Q: The target is a chagasin-domain protein of the I42 proteinase inhibitor family, from Pseudomonadota, possibly one domain of a longer chain. Its sequence: MANERATMNFQPAIGEQIVVELPATPGAGVVWSVPPAPAGCTITQIDSKPDNTGIGGTTLQRFTVSCGKPGQIQLRFELKRPWEDTVRAVQPVTIDVK

The starting nanobody, numbered sequentially rather than by an antibody scheme: QVQLVESGGGLAKPGGSLRLSCVATGTISSNYVMGWYRQAPGKDRELVAEITRSGITDYADSVKGRFTISRDDAKNAVYLQMSDLKSEDTAVYYCNILIRLSDIPGRGGLQYWGQGTRVTVSS

Predicted structure:
């Protein structure tokens, strides 16, 4: 059963960039996947950082989201091994673009 | 909403020095990371240096020992002291701020960029 994390809520202006940082263990093959971008939004994975607060092997995956139209958008990032169907965790993100 | 204004770019010779400045204005929470990225022609934008509100720094390997990032809390400013400049440092340098939102579980924030300041290093 996937672990659902508390929703991240953002209220950006049109064109403002959201950054989402999510802990992963890519050494164990466990990484966050990017959801499909809704129309009017761009989602990009950017350079990861070491997770300075974590035990060795933990990495912060980083994603940017920007949207060009007002409205509410819901995204779900999924933590899994890419070769497996099992989703280990879900990070819901709600974006209320003004 | 946050605006960033960079200054201090220009022409330098190899081995020379420049100091970049970036001033942030607008609604800024107390939890942020400021830094510098650069983009050379035909290349992707890359992190150069960043500094947290608490003073923790991070540098690209290519600039370690040559560049120093610092901040001035009174001015909401960040500086990049560039020494021993090389032709490979030629790029547009962009100021960046990531403002972390205190009520978001996990690690989320809003990112803003300056307009860029050009640094050219040539003999």
């Amino acid at each position: 059963m996937a672990n659902e994390r508390a929703t991240m809520n953002f209220q950006p202006a049109i064109g403002e960039q959201i950054v989402v940082e999510l802990p992963a263990t890519p050494g164990a093959g466990v990484v966050w996947s990017v959801p499909p971008a809704p129309a009017g939004c761009t989602i990009t994975q950017i350079d990861s950082k070491p997770d300075n607060t974590g035990i060795g092997g933990t990495t912060l995956q980083r994603f940017t989201v920007s949207c060009g139209k007002p409205g509410q958008i819901q995204l779900r990032f999924e933590l899994k091994r890419p070769w497996e169907d099992t989703v280990r965790a879900v990070q819901p993100v709600t974006i209320d673009v003004k | 909403q946050v605006q960033l204004v960079e200054s201090g770019g220009g022409l330098a010779k190899p081995g020379g020095s420049l100091r970049l400045s970036c001033v942030a204005t607008g609604t800024i929470s107390s939890n942020y990371v400021m830094g510098w990225y650069r983009q050379a022609p035909g290349k992707d934008r890359e992190l150069v240096a960043e500094i947290t509100r608490s003073g923790i720094t991070d540098y690209a390997d290519s600039v370690k020992g040559r560049f120093t990032i610092s901040r001035d809390d009174a001015k909401n400013a960040v500086y990049l002291q560039m020494s021993d400049l090389k032709s490979e440092d030629t790029a547009v340098y962009y100021c960046n701020i990531l403002i972390r939102l205190s009520d978001i579980p996990g690690r989320g924030g809003l990112q803003y960029w300056g307009q860029g300041t050009r640094v050219t290093v040539s003999s």

Where do they meet?

A: Mainly along the binder's CDR3 loop. Binder Gln111, Gly109 and Arg107 form backbone hydrogen bonds with target Gln17, Val19 and Glu21, pairing along a strand. Nearby binder side chains cover the target's hydrophobic Met8, Phe10, Ile18 and Val19, while binder Arg100 and Glu50 form salt bridges with target Glu21 and Lys49. Every structure and binding verdict here comes from computation, not experiment.

Q: The first trial makes the replacements Ile104Leu, Arg107Asn, Gly109Tyr and Gln111Leu in CDR3. What happens?

A: It is expected to be a much weaker binder. The model finds no reliable placement, so new contacts cannot be read. Three of these positions pair with the target strand, and Ile104 covers target Met8 and Phe10, so blame cannot be assigned. The start remains the working design.

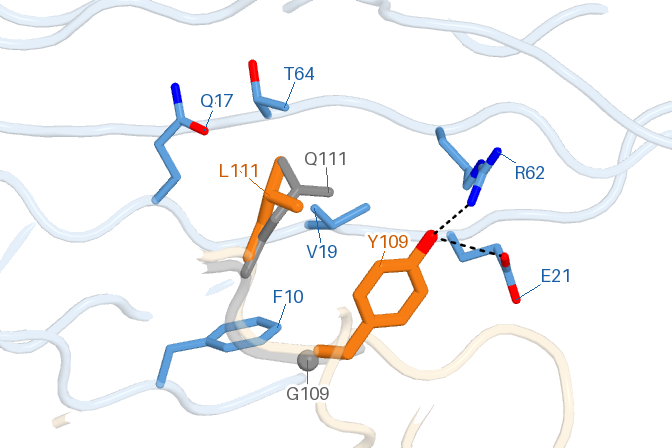
Gln111Leu and Gly109Tyr near target Gln17, Val19 and Glu21, with old side chains gray, new ones orange and target residues blue. In every panel, a dashed line is a polar contact in that particular model; the discussion ignores those that don't recur across predictions.

Q: What about Arg107Lys with Gly109Ser?

A: The pair underperforms badly in silico, with an uncertain pose. Lysine keeps the charge but may not reproduce arginine's links to target Asp51 and Thr53. Serine adds a side chain where glycine bonds to target Val19. Either could be responsible.

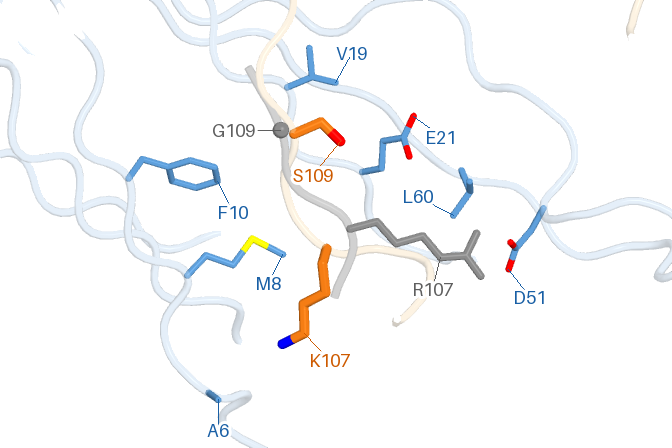
Arg107Lys and Gly109Ser with target Val19, Glu21, Asp51 and Leu60.

Q: And Leu101Tyr with Ile104Thr?

A: Predicted binding is about the same. Leu101 rests on target Phe10, and Ile104 on Met8 and Phe10, whereas neither of the more polar replacements keeps a steady contact. The contacts do not explain why that loss costs so little. The working design stays.

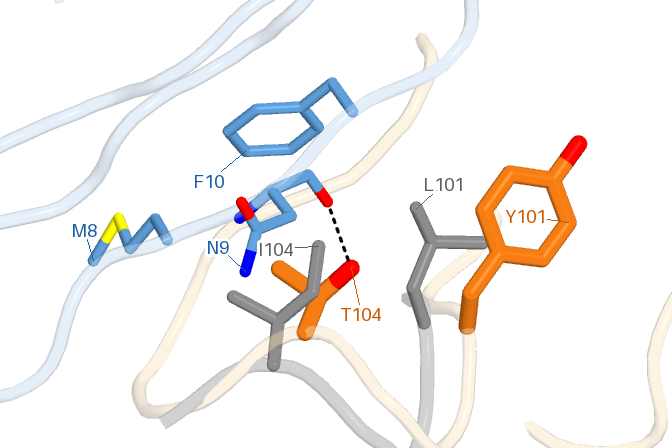
Leu101Tyr and Ile104Thr beside target Met8, Asn9 and Phe10.

Q: How do Gly109Pro and Leu110Tyr fare?

A: The variant is far less likely to bind, by the model, and has no dependable pose. Proline lacks a backbone amide hydrogen, so it plausibly disrupts pairing with target Val19. Tyrosine also changes the side chain lying against target Ile18, so proline's role is not isolated.

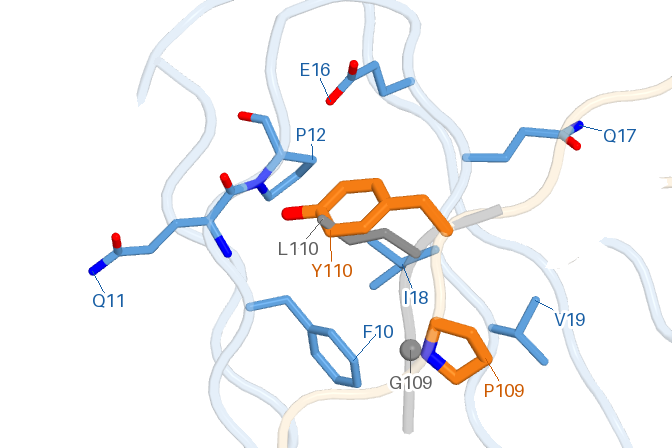
Leu110Tyr and Gly109Pro near target Pro12, Ile18 and Val19.

Q: Suppose Ile104Val, Arg107Ser, Leu110Gly and Tyr112Phe come together?

A: That gives a much poorer predicted binder, which the model cannot place with confidence. Every side chain shrinks. Serine gives up the charge that pairs with target Asp51, glycine has nothing to cover target Ile18, and phenylalanine lacks the hydroxyl that probably bonds to target Glu16. The losses may add up.

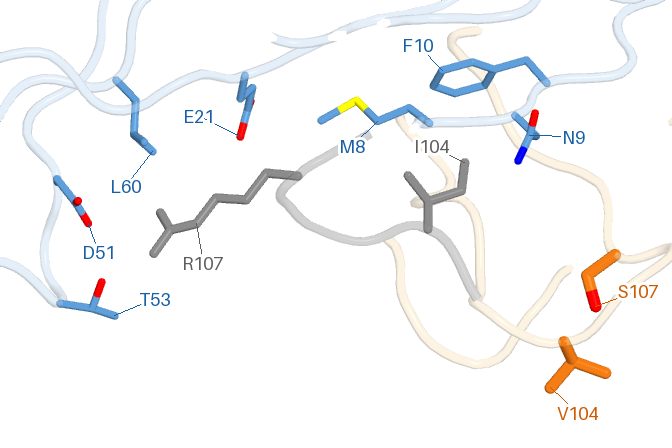
Arg107Ser and Ile104Val, with the variant laid onto the earlier design's pose, near target Met8, Phe10, Glu21 and Asp51.

Q: What do Thr52Asp and Ser54Gly do in CDR2?

A: They leave the design about as likely to bind, by the model. Neither position holds the target before or after, which fits the result. Binder Arg107 stops lying against target Glu21, at no evident cost. Neither replacement is kept.

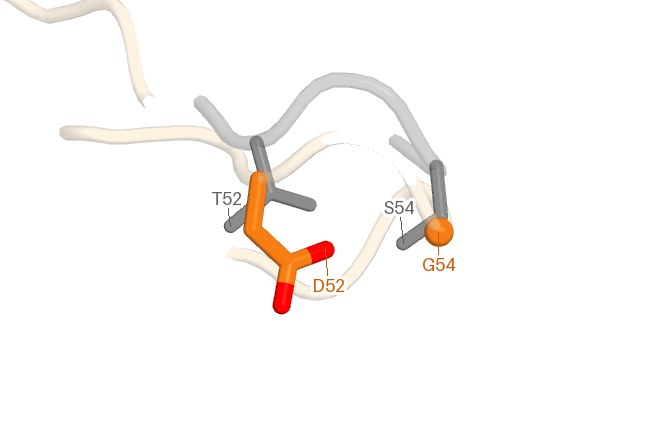
Thr52Asp and Ser54Gly, with no target residue close enough to draw.

Q: Back in CDR3, what of Arg100Ser, Gly106Ser, Gly108Ala and Leu110Phe?

A: This set is expected to bind far more weakly, and its pose is unresolved. Serine at 100 cannot keep the salt bridge to target Glu21, and phenylalanine adds bulk by target Ile18. The two glycines only graze the target, but may allow a loop shape that other residues resist.

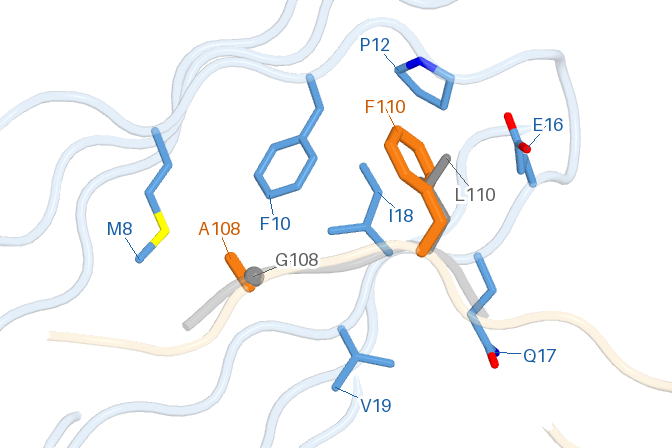
Leu110Phe and Gly108Ala near target Phe10, Ile18 and Val19.

Q: What comes of Ile104Val with Pro105Gly?

A: The pair outperforms the start in silico and becomes the working design. Valine still covers target Met8 and Phe10. Glycine gives up proline's contact with target Ala6, and binder Arg107 no longer rests against target Glu21. The contacts do not explain the gain, though a more flexible loop might settle more comfortably.

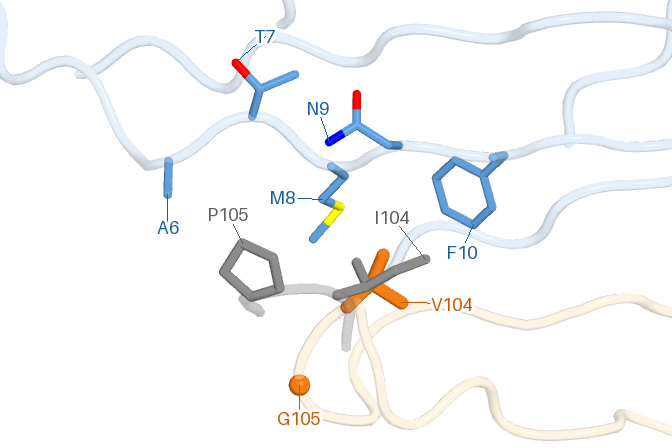
Ile104Val and Pro105Gly beside target Ala6, Met8 and Phe10.

Q: From there, Leu110Ile and Tyr112Pro?

A: The result is a far poorer predicted binder with no trustworthy pose. Isoleucine changes the shape presented to target Ile18. Proline removes the tyrosine that lies against target Glu16 and hydrogen-bonds to it, and it may distort the backbone beside the paired strand.

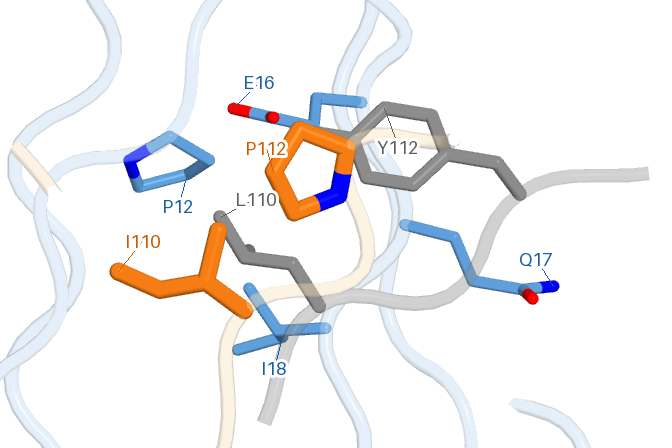
Leu110Ile and Tyr112Pro near target Pro12, Glu16 and Ile18.

Q: And Gly109Trp with Gln111Leu?

A: They underperform the working design by a wide margin in silico. Both keep their backbone bonds and lie against target Val19, though leucine trades glutamine's additional hydrogen bond to target Gln17 for packing. Binder Arg107 regains contact with target Glu21, but Arg100 loses its salt bridge there and Leu110 leaves target Ile18. The large indole ring may be displacing its neighbours.

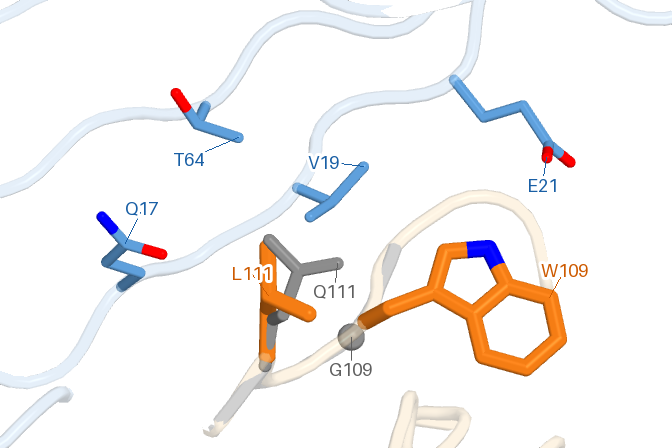
Gln111Leu and Gly109Trp with target Gln17, Val19 and Glu21.

Q: What about Arg100Phe, Gly106Ile, Arg107Tyr and Gly108Phe?

A: By the model, this variant is much less likely to bind, and no convincing pose emerges. It removes both arginines near the acidic target Glu21 and puts bulky groups on two glycines that merely brush the target. Lost charge and crowding are both plausible causes.

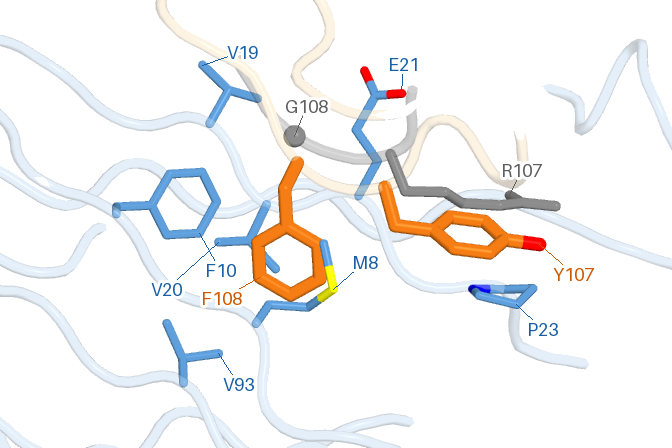
Arg107Tyr and Gly108Phe near target Met8, Phe10, Val19 and Glu21.

Q: How does Gly106Ser with Arg107Asn compare?

A: It is expected to be a weaker binder. Serine grazes target Glu21 as glycine does, while asparagine keeps the backbone bond to Glu21 and adds contact with target Met8. These contacts do not account for the decline, which may reflect lost charge or flexibility.

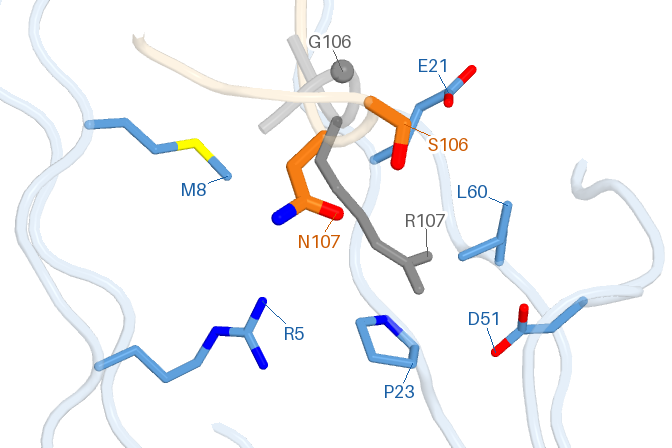
Arg107Asn and Gly106Ser near target Met8 and Glu21.

Q: Now Tyr32His in CDR1, with Arg100Tyr, Leu110Phe and Gln111Leu?

A: This is a better predicted binder and becomes the working design. Phe110 extends from target Ile18 to Pro12 and Glu16. Tyr100 lies against target Glu21 and hydrogen-bonds to it, removing a positive charge near target Lys49, while binder Arg107 takes over the salt bridge to Glu21. Leu111 keeps the backbone bond to target Gln17 and the contact with Val19. Position 32 stays off the target.

No single replacement earns the credit. Still, Leu110Phe and Gln111Leu both appear in earlier setbacks, so their effects seem to depend on what accompanies them.

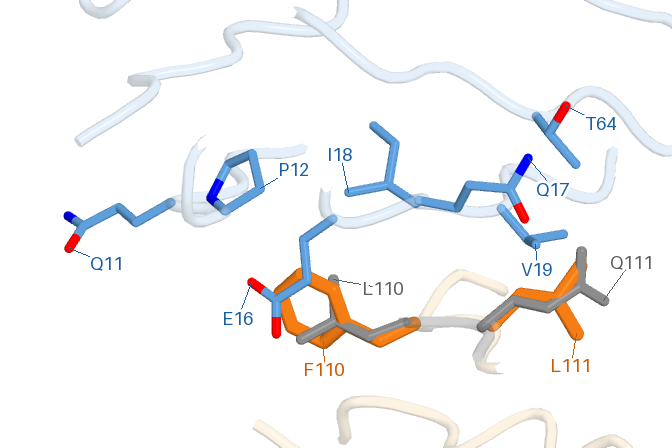
Leu110Phe and Gln111Leu with target Pro12, Glu16, Gln17, Ile18 and Val19.

Q: What follows from Asp58Tyr in CDR2 and Ile99Lys in CDR3?

A: The design is expected to be a stronger binder, and both replacements carry forward. Asp58 has no steady contact, but the tyrosine lies against target Lys49 and Pro50, whose hydrocarbon portions suit a ring. Binder framework Tyr37 also gains contact with target Ile46 and hydrogen bonds to target Arg62 and the Asp47 backbone. Position 99 makes no steady contact either way, so Tyr58 is the likelier contributor.

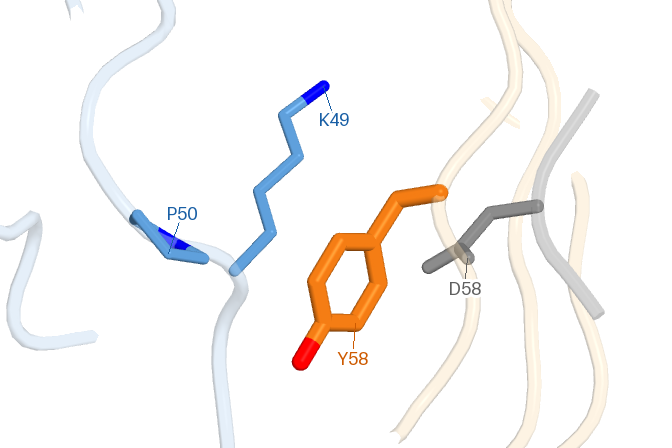
Asp58Tyr beside target Lys49 and Pro50.

Q: And Ile56Thr with Tyr58Asp?

A: That underperforms the working design in silico. Position 56 stays off the target, while aspartate loses the contacts with target Lys49 and Pro50. Binder Tyr37 releases target Ile46 and Asp47, and binder Leu47 no longer rests on Asp47. As Lys99 is still present, this supports the idea that Tyr58 steadies the patch.

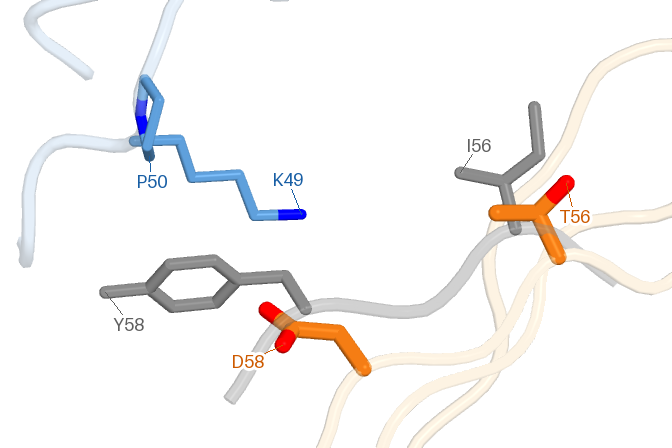
Tyr58Asp and Ile56Thr near target Lys49 and Pro50.

Q: What about Tyr58Asp with Val104Pro?

A: It is a much poorer predicted binder. The same Tyr58 and framework contacts vanish, and proline also loses valine's hold on target Met8, Asn9 and Phe10. New contacts from binder Gly105 to target Arg5 and binder Phe110 to target Phe10 do not compensate. Since threonine at 104 earlier loses contact with little effect, the steeper drop may reflect proline's constraint on the loop.

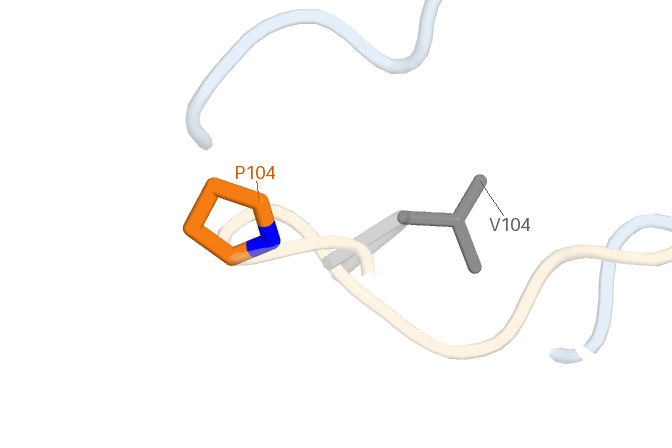
Val104Pro, with the old binder laid onto the new pose and no target residue close enough to draw.

Q: Which design is best overall?

A: The one carrying Tyr32His, Asp58Tyr, Ile99Lys, Arg100Tyr, Ile104Val, Pro105Gly, Leu110Phe and Gln111Leu. It is expected to be a far stronger binder than the start, and its interface is confidently modelled.

Its sequence: QVQLVESGGGLAKPGGSLRLSCVATGTISSNHVMGWYRQAPGKDRELVAEITRSGITYYADSVKGRFTISRDDAKNAVYLQMSDLKSEDTAVYYCNILKYLSDVGGRGGFLYWGQGTRVTVSS

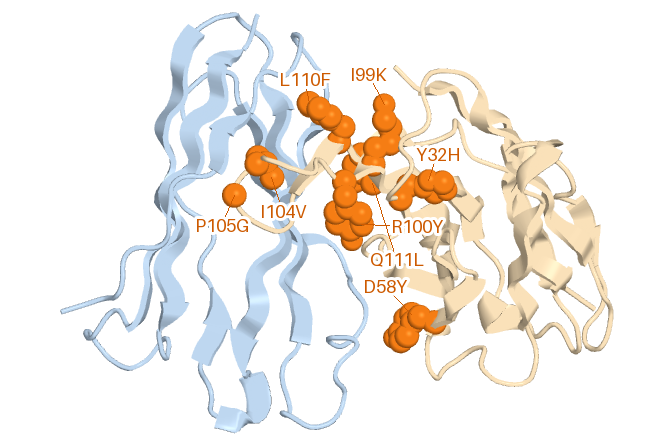
The whole final complex, with the target pale blue, the binder pale orange and side chains that differ from the start as orange spheres.

Q: So what does this target want from a binder?

A: The predictions favor backbone pairing from binder positions 107, 109 and 111 to target Glu21, Val19 and Gln17. Around it they favor hydrophobic cover: Leu98 and Leu111 on target Val19, Phe110 on Pro12 and Ile18, and, less decisively, Leu101 and Val104 on Phe10. Target Glu21 suits a positive Arg107 and a hydrogen-bonding Tyr100, while binder Tyr112 and Trp113 bond to target Glu16 and Gln17.

On the second patch, they favor an aromatic ring at binder 58 against target Lys49 and Pro50, an acidic binder Glu50 facing target Lys49 and Arg62, and framework Tyr37 and Leu47 around target Asp47.

They disfavor replacing Arg107 or the glycines at 106, 108 and 109, putting proline at 104, 109 or 112, and returning to aspartate at 58. Each of those warnings rests on replacements made in combination.